# A minibinder on the helical face of YgiN

The starting design is an 82-residue minibinder that lies against a helical surface of its target, the quinol monooxygenase YgiN from Bacteroidota. None of these binders has been made or tested, so all structures and binding effects are predictions.

Target sequence: MQSTNNISLTAEIKILPGFEKEVLASAEMVWIATRKEIGCEAFLFNMKKEEPHVIVFFEVFKSQADFDAHVGFDHTVTFINFLKGKVVGDGPSLTFLNQYKD

Starting binder sequence: MKLKQPKLSEEQIEEFKEIAEELYERFKDVFSEEDIKQIKEKLEEFYESEDGNTLEFDENTSPKVQLFLILVFNTHKVKLNQ

Co-folded model of the target and the binder:
């Protein structure tokens, strides 16, 4: 049973041509690190089925404070800086969600 | 950026090396020769540090190397706290 205070979101990362290998590796590194955070309930690493250069992270954190902590961790900050010049918009596009049913 | 912790025991340093080696093998195909050189230099500085085991890097350190070193350090730190 998930908490009603969860922070649920998707992060979409559209990789620019020529940067696929290094962005995917860096995304995997941040994925490993984020799953070790005490406040992370889910961090699913997906590629769009019809657009394999587009990463979609499905993310759930236990609380707003846990999400704020995630944003400030060294692995998150370093990953976001790494994306500059390598992805559309120089970073992930975030969509915050309300859980309707779990 | 500076990642710092109290000086590690010899056993804790060996654990750190094992984590670094495992993660390096997982990601080595994305590292350039310069990245590999930076990783080696930073890890040697970390293992040989007199003032506590510190990883220190800046804008001259490849972003991939920065993220990798953060991953190694954090993976070991979680293990130390178990």
């Amino acid at each position: 049973m998930q908490s009603t205070n969860n922070i649920s979101l998707t992060a979409e990362i559209k990789i620019l041509p020529g940067f696929e290998k290094e962005v995917l590796a860096s995304a995997e590194m941040v994925w490993i690190a984020t799953r070790k955070e005490i406040g992370c309930e889910a961090f699913l690493f997906n590629m769009k089925k019809e657009e394999p250069h587009v990463i979609v992270f499905f993310e759930v954190f236990k609380s707003q404070a846990d999400f704020d902590a995630h944003v400030g961790f060294d692995h998150t900050v370093t990953f976001i800086n790494f994306l500059k010049g390598k992805v559309v918009g120089d970073g992930p596009s975030l969509t915050f969600l309300n859980q309707y049913k779990d | 950026m500076k990642l710092k912790q109290p000086k590690l025991s010899e056993e804790q340093i060996e654990e750190f090396k094992e984590i670094a080696e495992e993660l390096y093998e997982r990601f080595k195909d994305v590292f350039s020769e310069e990245d590999i050189k930076q990783i080696k230099e930073k890890l040697e500085e970390f293992y040989e540090s007199e003032d506590g085991n510190t990883l220190e890097f800046d804008e001259n350190t490849s972003p991939k190397v920065q993220l990798f070193l953060i991953l190694v350090f954090n993976t070991h730190k979680v293990k130390l706290n178990q």

The binder's helix 3 runs across two stretches of the target, one around M29 and the other from D74 to F82. Along that helix, P63, K64, L67, F68, I70, L71 and T75 face the target. The binder's helix 1 and the following loop add R26, F27, D29, V30 and F31, which meet the target between K21 and I32. The binder's M1 touches target D74.

Each candidate carries one replacement and is compared with the reference, the best design up to that point. The starting design is the first reference.

## The middle of helix 3

The first candidate, I70R, is predicted to bind much more weakly. The binder's I70 rests against target D74, H75 and T78, whereas the arginine variant has no reliable placement on the target. A nearby aspartate might seem to invite a positive charge, but the position probably needs compact nonpolar bulk.

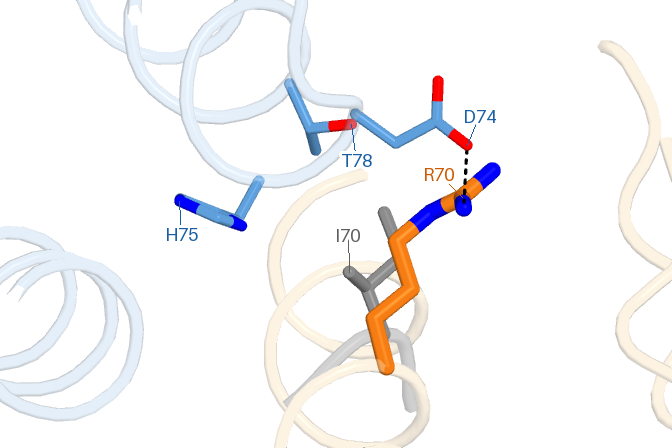
I70R beside target D74, H75 and T78, with the old side chain in gray, the new one in orange and target residues in blue. Here and below, any dashes link polar atoms that lie close in one sampled model; some don't hold up in repeat predictions, and the text doesn't count them.

For F68N, the predicted consequence is a large loss of binding. The binder's F68 lies against target M29, and with asparagine the complex becomes uncertain. A small polar amide is presumably a poor substitute for a ring that covers methionine's nonpolar side chain.

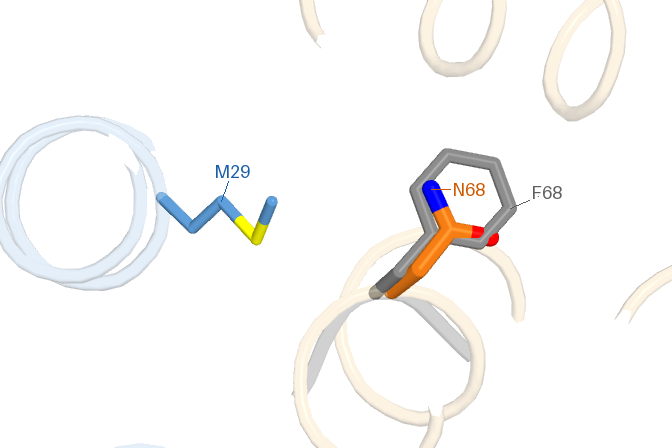
F68N near target M29, with the variant overlaid on the reference pose.

Relative to the reference, L67P seems to strongly disfavor complex formation in the model. The binder's L67 bridges both target stretches, touching S26, M29, H75, T78 and F79. Proline yields no dependable pose. It cannot match leucine's reach, and its missing backbone NH may also disrupt the helix.

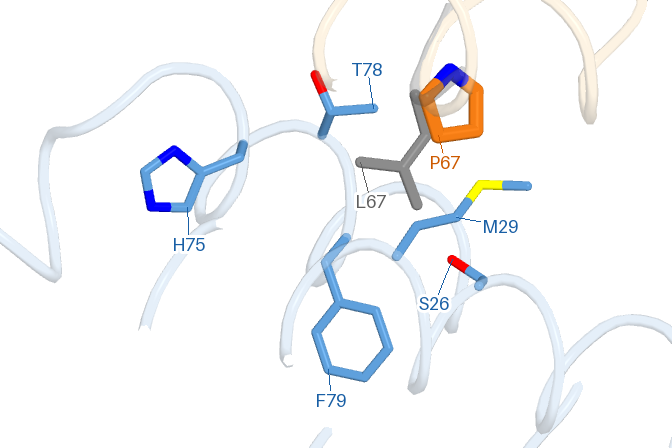
L67P with target S26, M29, H75, T78 and F79.

In the L67K candidate, predicted recognition of the target is far poorer, again without a settled binding position. Lysine is long enough and tolerates helices, but it would bring a charge among target M29, F79 and their neighbors. Size alone appears insufficient here.

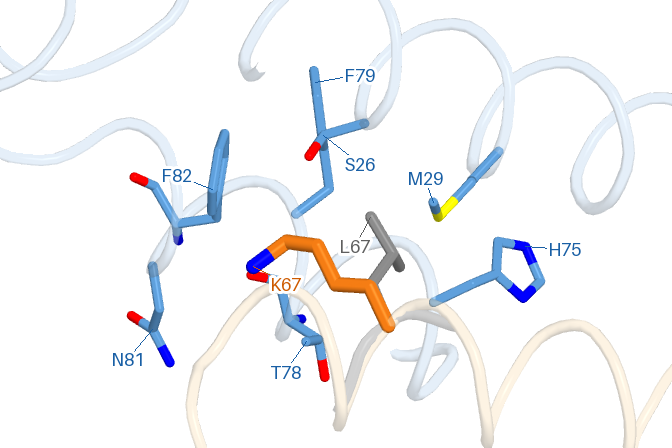
L67K overlaid on the reference pose, among target residues including S26, M29, H75 and F79.

With I70T, predicted binding goes down. Threonine still touches target D74 and H75 but loses T78. Elsewhere, the binder's M1 loses target D74 and its L67 loses target H75. Threonine keeps isoleucine's branching near the backbone, so its smaller size and polar hydroxyl are the likelier causes.

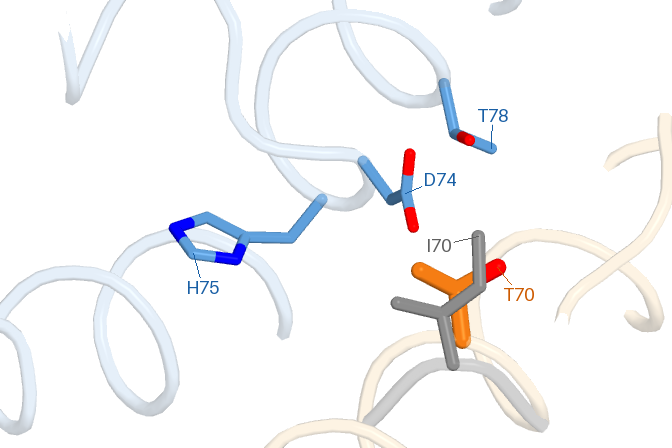
I70T beside target D74, H75 and T78.

The L71W candidate is severely impaired in predicted binding. The binder's L71 fits against target M29, I32 and A33, while the tryptophan variant cannot be placed with confidence. Both side chains are hydrophobic, which suggests that the broad, rigid indole is too large for the space.

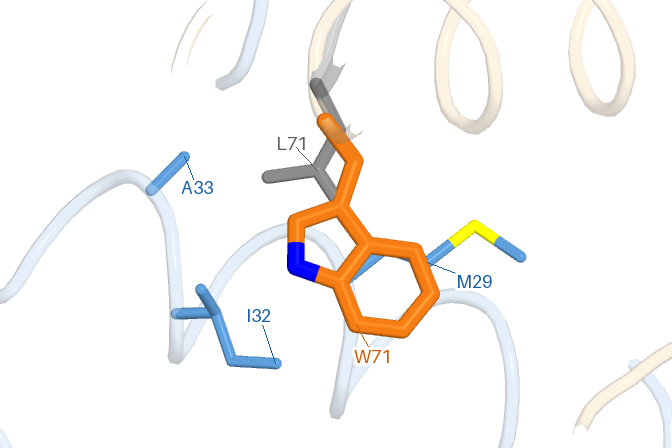
L71W with target M29, I32 and A33.

I70L makes essentially no difference to predicted binding, and the reference keeps isoleucine. Leucine retains target D74 and T78 but gives up H75. Taken with arginine and threonine, this suggests that binder position 70 needs a medium-sized nonpolar side chain and allows some freedom of shape.

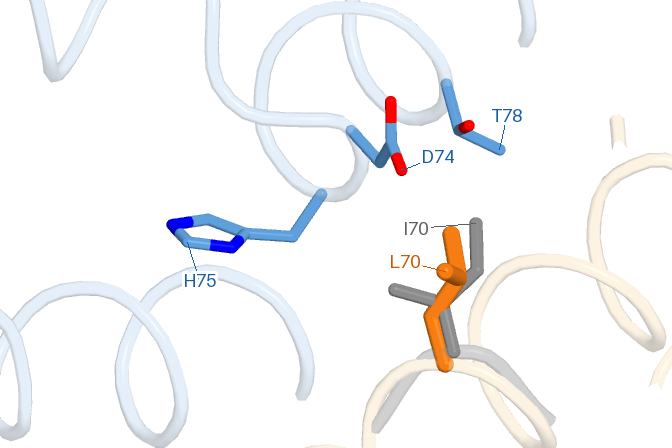
I70L beside target D74, H75 and T78.

F68M is expected to leave complex formation largely unaffected, and it is not adopted. Methionine preserves the contact with target M29, although the binder's F31 loses its own contact with that residue. Given the asparagine result, nonpolar bulk seems to matter more here than an aromatic ring.

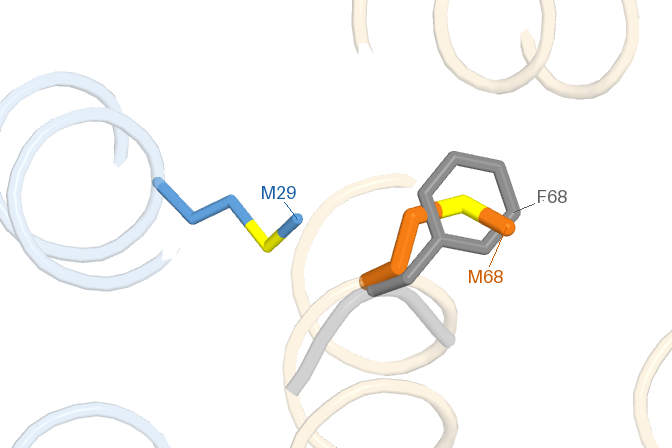
F68M next to target M29.

## Helix 1 and helix 3 along the target's K21 to I32 stretch

In the D29P candidate, predicted recognition is poorer. The binder's D29 forms a backbone hydrogen bond to target K21, and the proline variant has no trustworthy pose. A backbone contact can still depend on the residue that carries it: proline restricts the chain's geometry and may distort this end of helix 1.

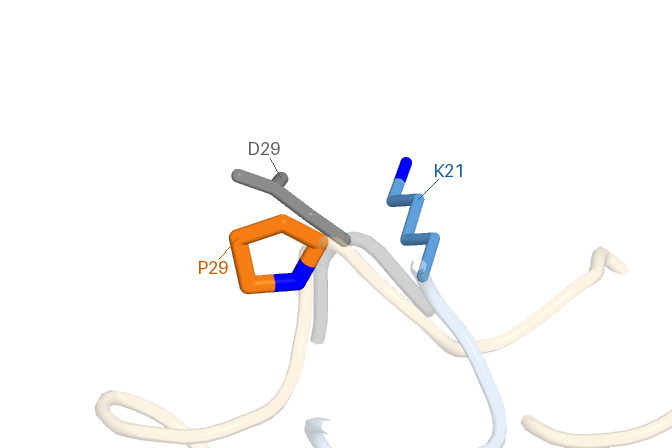
D29P near target K21.

L67G sends predicted binding sharply downward. Glycine has no side chain to replace leucine's contacts with target S26, M29, H75, T78 and F79, and no clear docking arrangement emerges. Proline, lysine and glycine differ greatly, but all remove the leucine-sized nonpolar group that probably anchors the binder here.

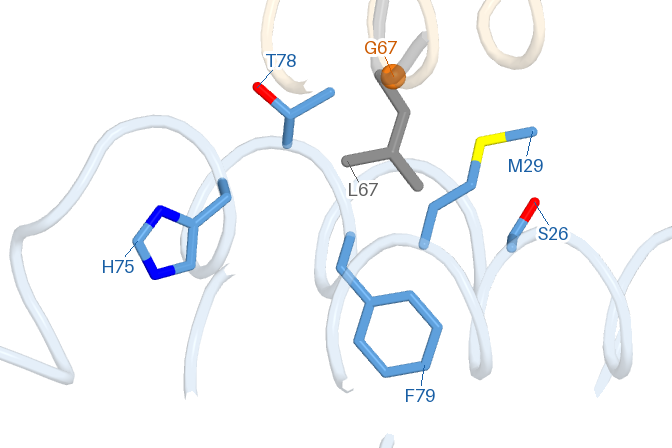
L67G overlaid on the reference pose, with target S26, M29, H75, T78 and F79.

Predicted binding is badly impaired in the R26V candidate. The binder's R26 forms a salt bridge with target E28 and leans against target I32. With valine, the binder's placement is unresolved. Valine is both short and uncharged, so either lost reach or lost charge could be responsible.

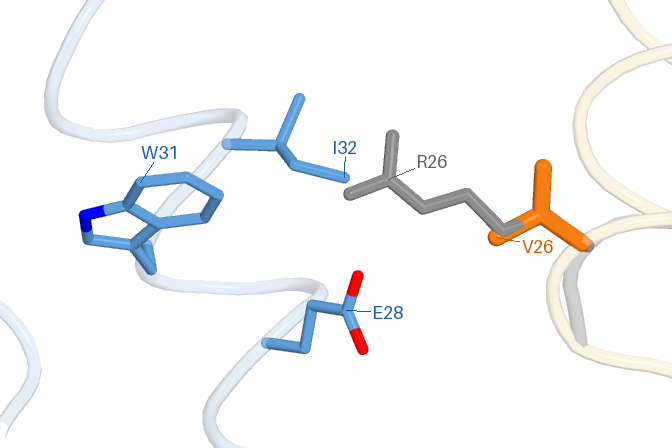
R26V overlaid on the reference pose, near target E28, W31 and I32.

K64R brings a large predicted loss. The binder's K64 touches target F82, and the arginine variant lacks a credible pose despite keeping the charge. The broader guanidinium group may be hard to accommodate, but the known contact does not explain so large an effect.

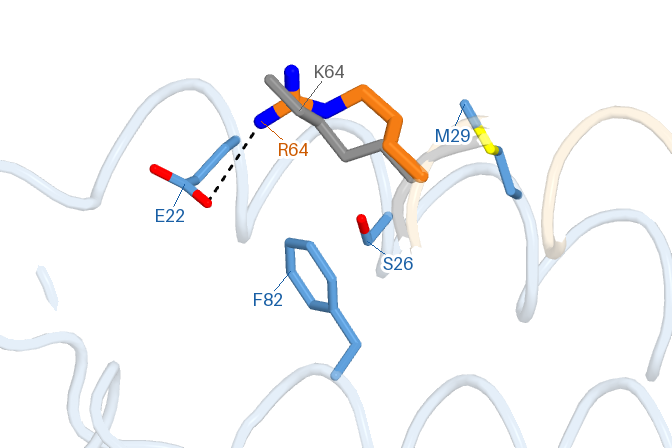
K64R with target E22, S26, M29 and F82.

## Binder positions outside the contact surface

T61I is predicted to favor complex formation, and this candidate becomes the reference. Neither threonine nor isoleucine keeps a steady contact with the target, so the contacts do not explain the gain. The position lies in the binder's loop before helix 3, where an indirect effect on that helix is possible.

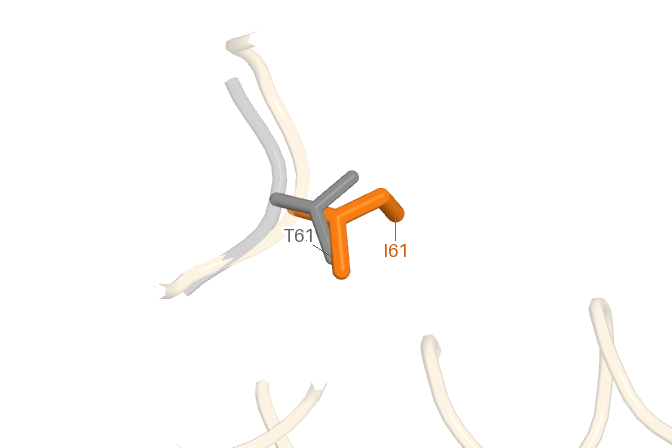
T61I, with no target residue close enough to be drawn.

With Q12E added to this reference, predicted recognition remains about the same, and the replacement is not kept. The position is in the binder's helix 1, and neither side chain has a lasting target contact. The added charge is probably too remote to matter.

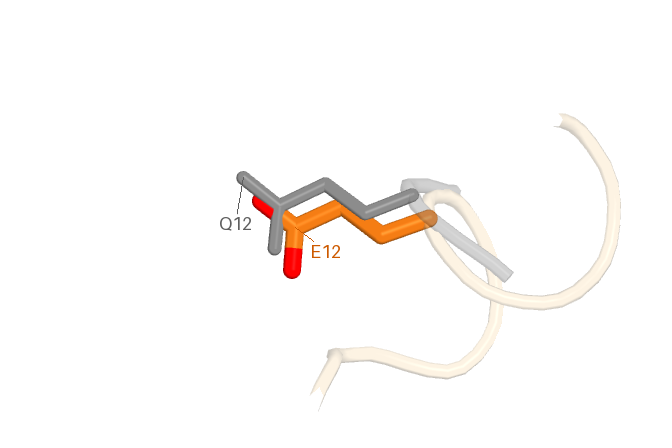
Q12E, with no target residue within drawing range.

## The start of helix 3

K64L moves predicted binding upward, and it joins T61I in the reference. The binder's lysine touches target F82, while leucine contacts both F82 and M29. The binder's Q66 also gains a contact with target T78. A compact, uncharged side chain plausibly suits these nonpolar neighbors, which would also fit the poor showing of arginine.

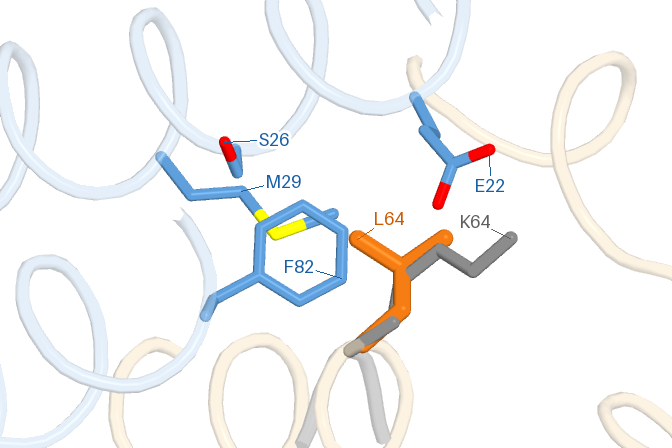
K64L with target E22, S26, M29 and F82.

The P63L candidate is greatly improved in predicted binding and becomes the reference. In the preceding reference, the binder's P63 only grazes target T78 and F82, whereas leucine settles against N81 and F82. The binder's N74 gains a hydrogen bond to target H75, while its Q66 loses target T78. Leucine's longer reach probably helps, and a small shift of the helix may contribute too.

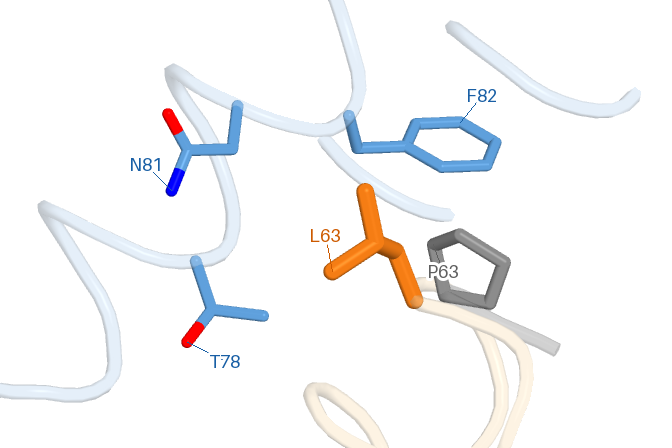
P63L beside target T78, N81 and F82.

## The assembled interface

The best design overall carries T61I, P63L and K64L. It is predicted to bind far better than the starting design, and its interface is modelled with confidence.

Final binder sequence: MKLKQPKLSEEQIEEFKEIAEELYERFKDVFSEEDIKQIKEKLEEFYESEDGNTLEFDENISLLVQLFLILVFNTHKVKLNQ

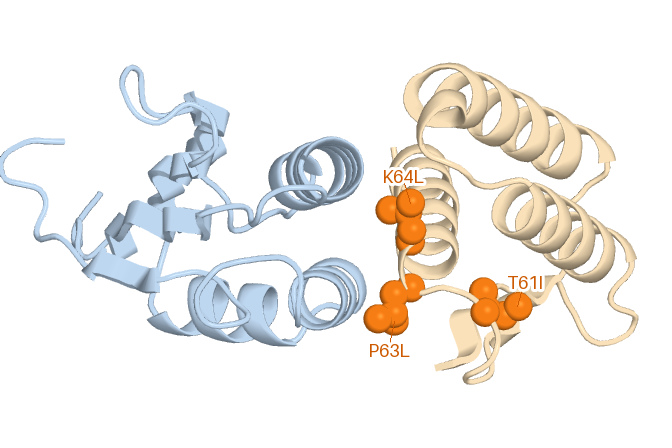
The whole final complex, with the target in pale blue, the binder in pale orange and the side chains that differ from the start as orange spheres.

The predictions favor a continuous nonpolar face on the binder's helix 3. In the final model, L63 meets target N81 and F82, and L64 meets target S26, M29 and F82. The binder's L67 spans target S26, M29, H75 and F79, and its L71 fits against target M29, I32 and A33. Leucine is the preferred residue among those tried at each of these positions. Binder position 68 accepts phenylalanine or methionine against target M29, and position 70 accepts isoleucine or leucine near target D74 and T78.

Around that face, the predictions favor keeping the binder's R26 for its salt bridge with target E28, and D29 for its backbone hydrogen bond to target K21. Isoleucine is favored at binder position 61, for reasons that remain unclear. The binder's F27 and F31 also cover target M29, and its N74 bonds to target H75, but no candidate replaces these residues.

The predictions disfavor arginine at binder positions 64 and 70, lysine at 67, and small polar residues at 68 and 70. They also argue against glycine at 67, proline at 29 or 67, valine at 26 and tryptophan at 71. Overall, they favor medium-sized nonpolar side chains around the target's M29, F79 and F82, with charged partners kept at the rim.